User: How does this 78-residue minibinder sit on pyruvate carboxylase subunit B from Geoglobus acetivorans?

Starting design: MLTPEEKLIESLSLLKAVAFYKEIESLGEASEEELLDYWATEFVDIIKKGDSGLTDEELEKIRQIHKKVVRRYVEKNQ

Target: MSVYHDLKKSLEKYFEDVREGGFSYKRIEWELDNLIYPYIGNFLATGDISRDEARELFRYCEERLKEFREDL

Modelled complex:
């Protein structure tokens, strides 16, 4: 119900689709830097999510991004 | 059936719709369509910077996907 919840669910879907599609680390990194992080930043600027919530969303994205970089 | 690229565009468009929901909700009917057009153009301009090989035809398809997803989100959240 919260804006944070909706945003988190959307991010979960994004990474699910990226994994299924086999997109590169560079592609994901670019989209985070140029689309997703600015979108999260807009919510923070409007007050729709708290600084702590924004920090958690940014951290989630960074942790998911690392999964695509590691060659395991 | 959506291609993996089209699915990714839908995911990014949904994120944008969620992120800008209050701006969408605060506008009237005519302003809503103009705002959808503005956001879709902005989105495509950003996508184009990340993939210089996209044709104008491909960019227009991306634009329409973006508008469809954002419009549907607004309709669901009335």
């Amino acid at each position: 119900m919260s804006v944070y919840h909706d945003l988190k669910k959307s991010l979960e879907k994004y990474f699910e689709d990226v994994r299924e599609g086999g997109f590169s680390y560079k592609r994901i990194e670019w989209e985070l830097d140029n689309l997703i992080y600015p979108y999260i930043g807009n919510f923070l600027a409007t007050g729709d999510i708290s600084r702590d919530e924004a920090r958690e969303l940014f951290r989630y994205c960074e942790e998911r991004l690392k999964e695509f970089r590691e060659d395991l | 059936m959506l291609t993996p690229e089209e699915k990714l565009i839908e995911s990014l468009s949904l994120l944008k719709a969620v992120a800008f929901y209050k701006e969408i909700e605060s506008l009237g009917e005519a302003s809503e369509e103009e705002l959808l057009d503005y956001w879709a153009t902005e989105f495509v301009d950003i996508i184009k910077k990340g993939d210089s090989g996209l044709t104008d035809e491909e960019l227009e398809k991306i634009r329409q996907i973006h508008k469809k997803v954002v419009r549907r989100y607004v309709e669901k959240n009335q």

Model: Its first helix lies across a largely helical surface. Binder Leu8, Leu12, Leu15, Val18 and Ala19 cover a hydrophobic strip including target Phe23, Tyr14, Ile36, Tyr39 and Phe43. From the binder's second helix, Phe43 and Ile46 rest on target Leu35. All structures and outcomes here are computed, not measured.

User: In the first round, is E5W likely to strengthen binding?

Model: No, it is predicted to weaken it. Binder Glu5 rests on target Phe23 and forms a salt bridge with target Arg27. With tryptophan, the binder cannot be placed reliably. A bulky, uncharged ring may suit this spot poorly.

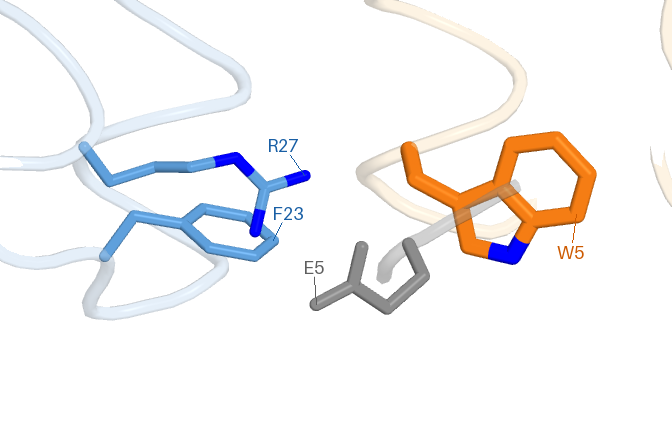
E5W laid onto the earlier pose near target Phe23 and Arg27, with the old side chain gray, the new one orange and target residues blue. In every panel, a dashed line is a polar contact in that particular model; the description keeps to bonds found in a majority of the models.

User: How does A19Y compare with the best design so far?

Model: It probably underperforms that design, still the starting one. Binder Ala19 tucks against target Tyr39 and Phe43, and the variant has no dependable pose. Space that fits a methyl group may not fit a ring.

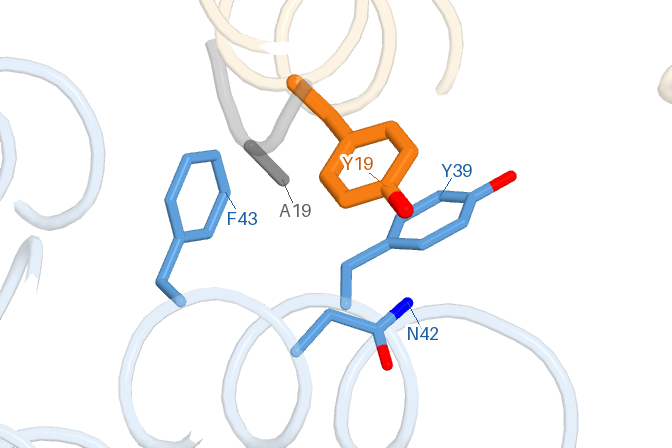
A19Y beside target Tyr39, Asn42 and Phe43.

User: Is binding preserved, improved or reduced following L14S+A19Q?

Model: Greatly reduced, in the prediction. Binder Leu14 only grazes target Ser10 and Lys13, while binder Ala19 meets the aromatic patch. The variant's placement is uncertain. Glutamine might crowd the patch, or serine loosen the helix, but their effects cannot be separated.

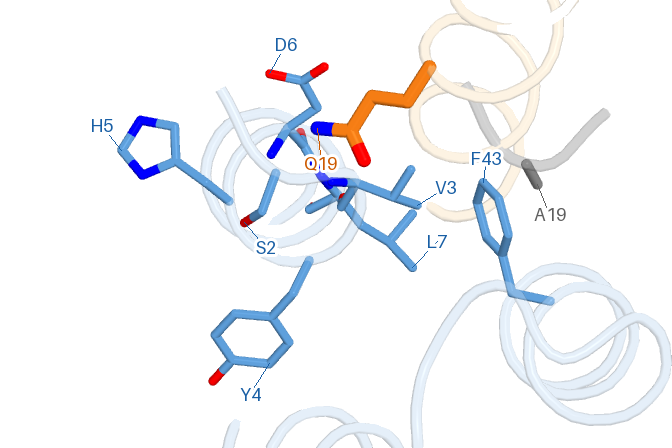
A19Q laid onto the earlier pose, with target residues including Val3, Asp6, Leu7 and Phe43.

User: Could L8R weaken the interaction?

Model: Unlikely; it is predicted to strengthen it greatly. Binder Leu8 touches target Tyr14, Val18 and Phe23. Arginine keeps the Val18 and Phe23 contacts and forms a salt bridge with target Glu31, despite the like charge of target Arg27 nearby. Its long stem plausibly preserves packing while its tip reaches the acid.

Binder Glu5 loses its salt bridge, while binder Pro4, Lys7 and Lys22 gain contacts with target Gly21, Asp17 and Met1, respectively. L8R is carried forward.

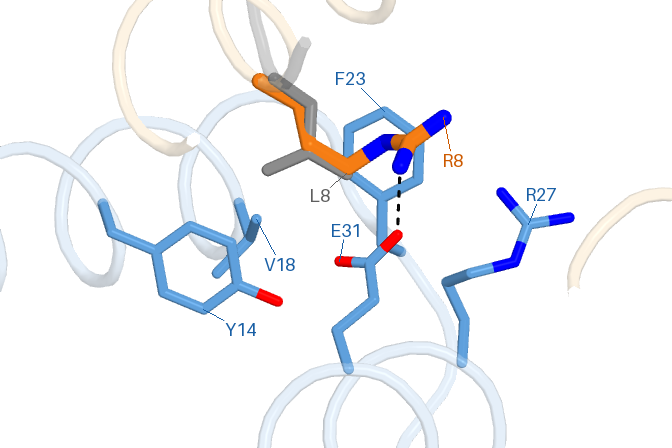
L8R among target Tyr14, Val18, Phe23, Arg27 and Glu31.

User: Following K7D+R8N, how does the binder compare with the best design so far?

Model: It is predicted to bind far worse, and its pose is unreliable. Binder Lys7 lies against target Asp17, which could repel an aspartate. Asparagine lacks the reach and charge that pair binder Arg8 with target Glu31. Either replacement, or both, could be responsible.

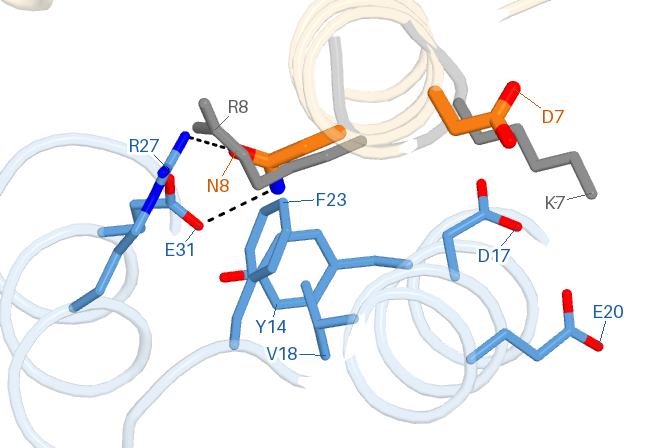
K7D+R8N with target residues including Asp17, Phe23, Arg27 and Glu31.

User: Is L15I affinity-enhancing, affinity-reducing or affinity-neutral?

Model: Affinity-enhancing, as modelled. Binder Leu15 touches target Ser10, Leu11 and Ile36, whereas isoleucine retains only Ile36. Its branched shape may fit better, though the contacts alone do not explain the gain. L15I is kept alongside L8R.

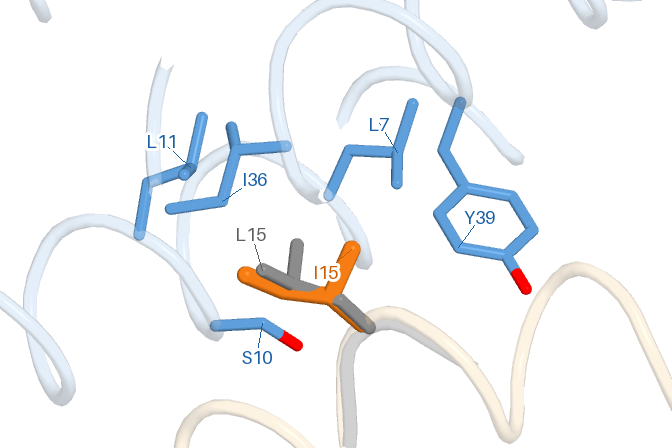
L15I among target Leu7, Ser10, Leu11, Ile36 and Tyr39.

User: Is R8S likely to strengthen binding?

Model: No, predicted binding falls sharply. Serine still touches target Phe23 but loses arginine's packing on target Val18 and its salt bridge with target Glu31. Binder Pro4, Lys22 and Lys49 also lose contacts. Length and positive charge seem valuable here.

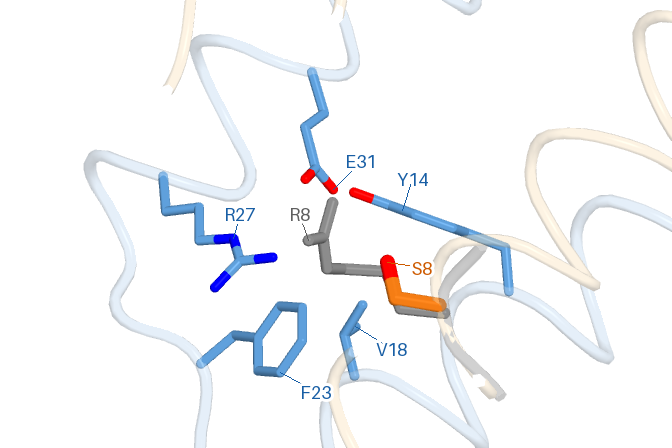
R8S among target Tyr14, Val18, Phe23, Arg27 and Glu31.

User: How does V74I fare against the best design so far?

Model: It probably underperforms it. Neither side chain, on the binder's third helix, consistently touches the target, so the contacts leave this unexplained.

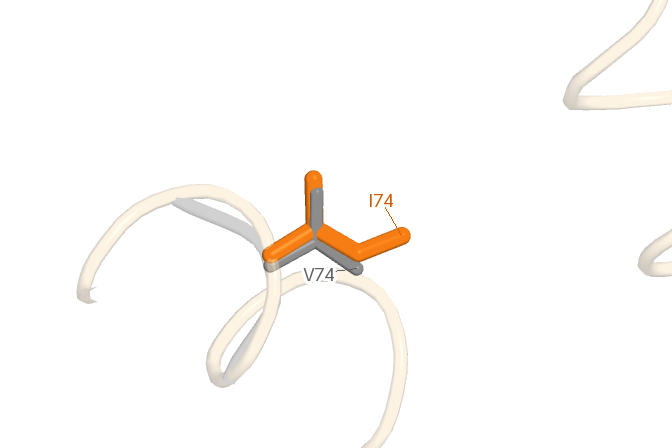
V74I, with no target residue close enough to draw.

User: Is binding preserved, improved or reduced following E23K+L54A?

Model: Improved, by prediction. Binder position 23 is in the first helix and position 54 in a loop, and neither has steady target contact before or after. Elsewhere, binder Lys22 gains packing on target Asp48, and binder Glu42 a hydrogen bond to target Tyr39. The benefit may be indirect, and neither replacement can take sole credit. Both are carried forward.

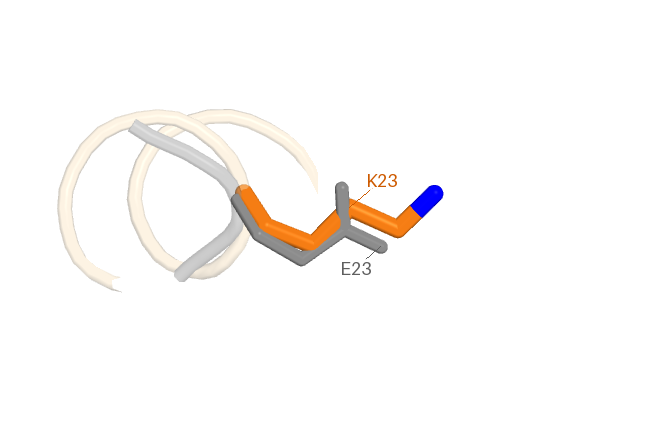
E23K, with no target residue close enough to draw.

User: Could K67V weaken the interaction?

Model: Unlikely; it is expected to stay similar. Neither lysine nor valine at this site in the binder's third helix steadily engages the target. The replacement is not kept.

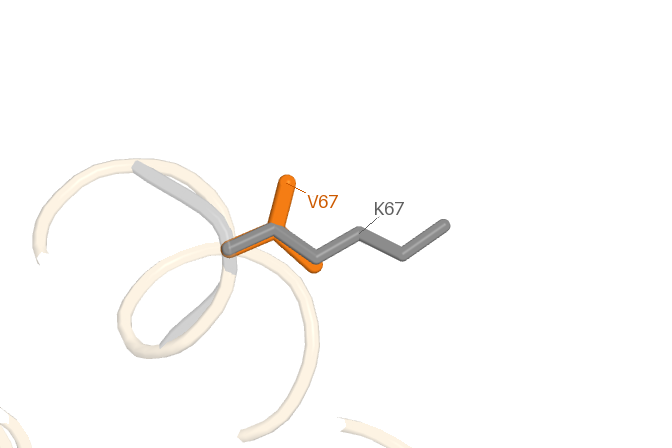
K67V, with no target residue close enough to draw.

User: Following Y73F, how does binding compare?

Model: It is predicted to be comparable. Binder Tyr73, in the third helix, rests on target Asp6 and hydrogen-bonds to it. Phenylalanine loses that bond, keeps the packing and adds target Met1, while binder Lys22 loses its packing on target Asp48. The hydroxyl appears dispensable, but Tyr73 stays.

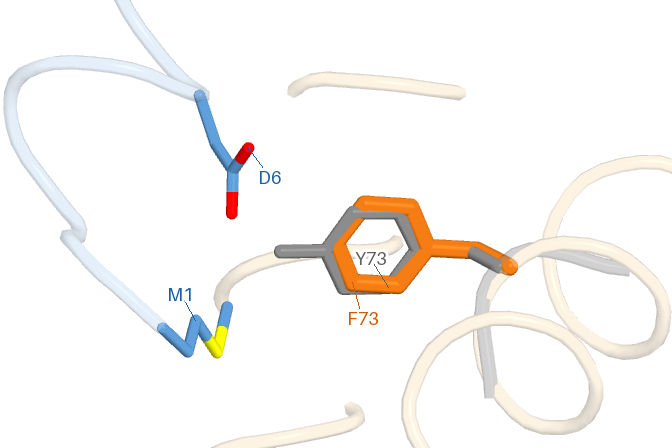
Y73F beside target Met1 and Asp6.

User: How would you categorise E5D?

Model: Affinity-neutral, as computed. Both acids lean on target Phe23, and binder Glu5 no longer has a salt bridge to lose, which may be why shortening it is tolerated. Glu5 stays.

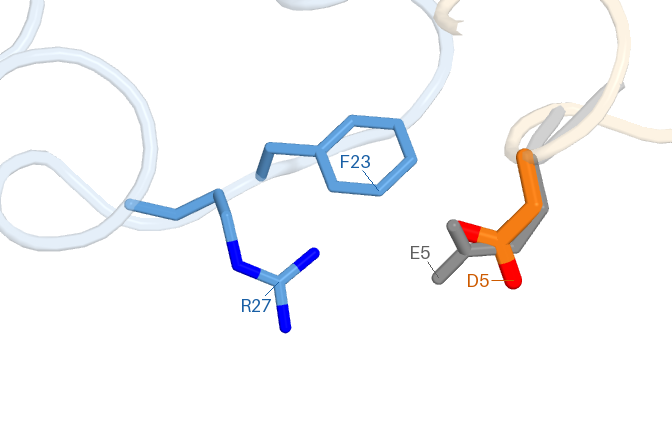
E5D beside target Phe23 and Arg27.

User: Is A19Y+A30G likely to strengthen binding?

Model: No, it is expected to weaken it. Binder Tyr19 keeps alanine's partners, target Tyr39 and Phe43, and adds target Asn42. However, binder Glu42 loses its hydrogen bond to target Tyr39, and binder Leu12 trades target Glu31 for Leu35. Binder position 30, in a loop, has no lasting target contact either way. This round alone cannot apportion the loss.

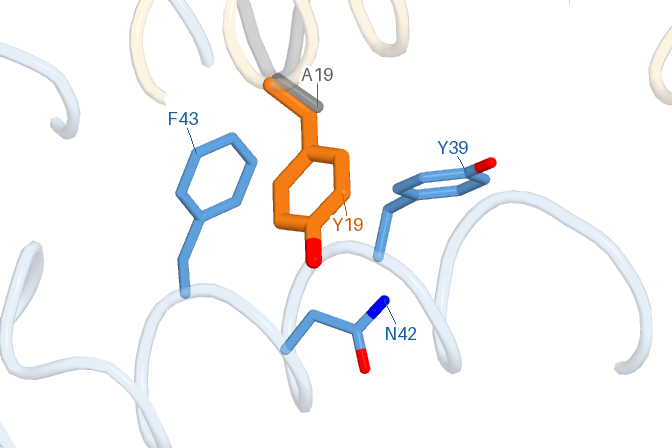
A19Y with target Tyr39, Asn42 and Phe43.

User: How does A19Y alone compare with the best design so far?

Model: It probably underperforms by a wide margin. The ring again adds target Asn42, and binder Glu42 again loses its hydrogen bond. Binder Val18 also shifts from target Val3 to Asp6. Bulk at position 19 seems to disturb its surroundings, consistent with every larger residue tried there. A30G may soften the loss in the paired version, though the contacts do not show how.

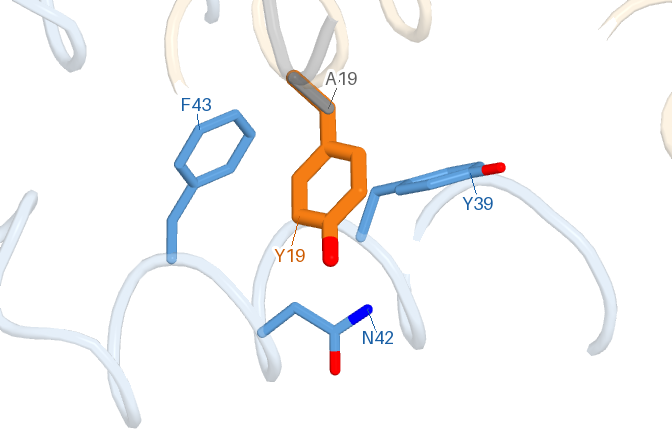
A19Y near target Tyr39, Asn42 and Phe43.

User: Is binding preserved, improved or reduced following L2K?

Model: Predicted binding is greatly reduced. Neither residue, in the binder's opening loop, holds a steady target contact. Binder Glu42 loses its hydrogen bond and binder Leu12 gains target Leu35, but these indirect shifts do not clearly explain so large a drop.

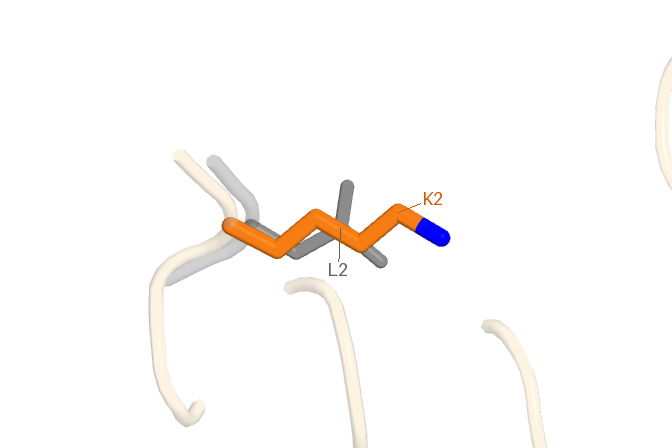
L2K, with no target residue close enough to draw.

User: Could K16A weaken the interaction?

Model: Yes, the prediction is that it does. Alanine, like binder Lys16, touches target Tyr39, and binder Ile15 now does too, but binder Glu42 loses its hydrogen bond to that tyrosine. Lysine's long, charged side chain may help organise this patch.

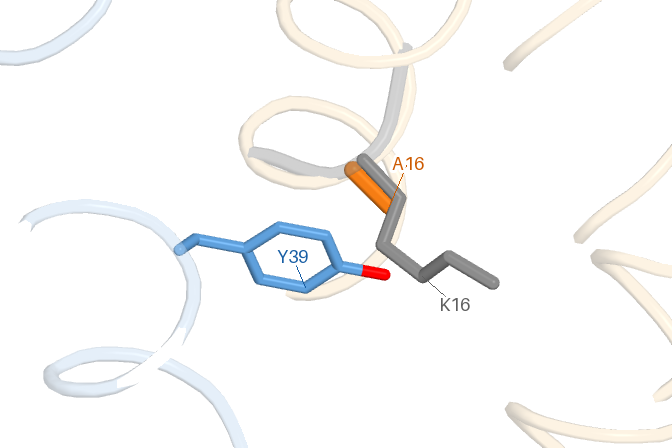
K16A beside target Tyr39.

User: Following I15V, how does the binder compare with the best design so far?

Model: It is modelled as binding far worse. In the current design, binder Ile15 rests on target Leu11. Valine keeps that contact and adds target Ser10, but binder Pro4, Val18 and Tyr21 lose target Gly21, Val3 and Met1, respectively, as other contacts form. The smaller side chain may let the helix settle less favorably.

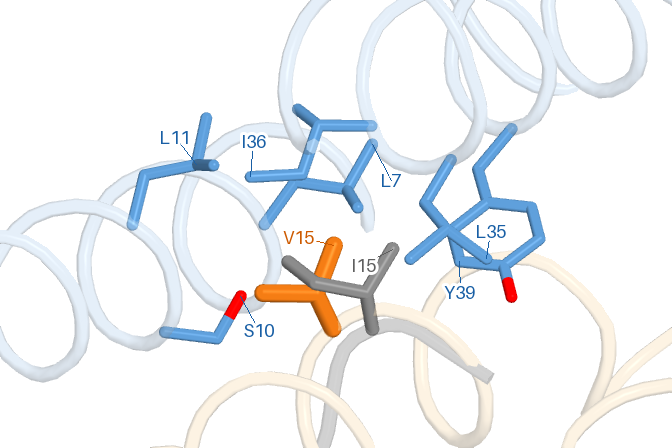
I15V among target Leu7, Ser10, Leu11, Leu35, Ile36 and Tyr39.

User: How would you categorise S11H?

Model: Strongly affinity-reducing, in the prediction. Binder Ser11 sits against target Lys13 and Tyr14. Histidine keeps both and hydrogen-bonds to target Asp17, while binder Ile15 gains target Tyr39 and binder Val18 loses target Leu7. The ring may disturb the helix's seating more than the new bond repays.

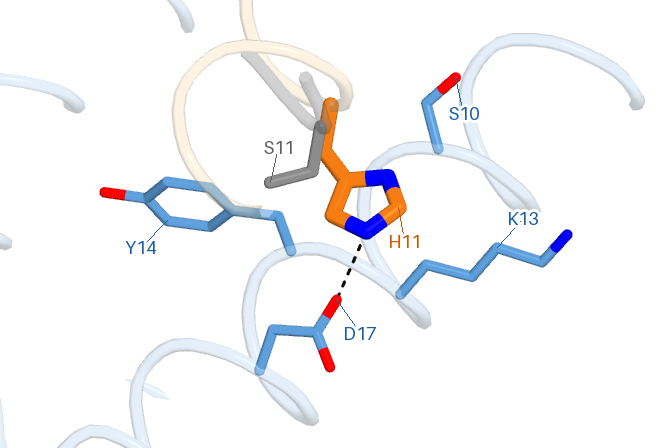
S11H among target Ser10, Lys13, Tyr14 and Asp17.

User: Which design is best overall?

Model: The one carrying L8R+L15I+E23K+L54A. It is predicted to bind far better than the start, with a confidently modelled interface.

Final design: MLTPEEKRIESLSLIKAVAFYKKIESLGEASEEELLDYWATEFVDIIKKGDSGATDEELEKIRQIHKKVVRRYVEKNQ

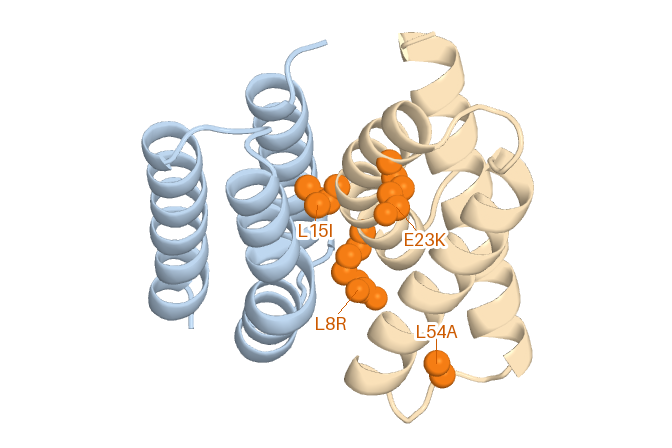
The whole final complex, with the target pale blue, the binder pale orange and side chains that differ from the start as orange spheres.

User: What does this target want from a binder?

Model: The predictions favor a closely seated first helix. On the binder, that means arginine at position 8 to pack on target Phe23 and pair with target Glu31, isoleucine over leucine or valine at 15, and lysine over alanine at 16. Positions 11 and 19 do best small, as serine and alanine.

Binder Leu12, Val18, Phe43 and Ile46 supply hydrophobic packing, while binder Lys22 and Glu42 make polar links to target Asp48 and Tyr39, though none of these positions is varied here. Binder Lys23 and Ala54 are favored as a pair, and E5D, K67V and Y73F are tolerated.

The predictions argue against bulky rings at binder positions 5, 11 and 19, even where they add contacts, and against shortening positions 8, 15 or 16. They also caution against treating residues away from the interface as free to change, since both L2K and V74I lower predicted binding.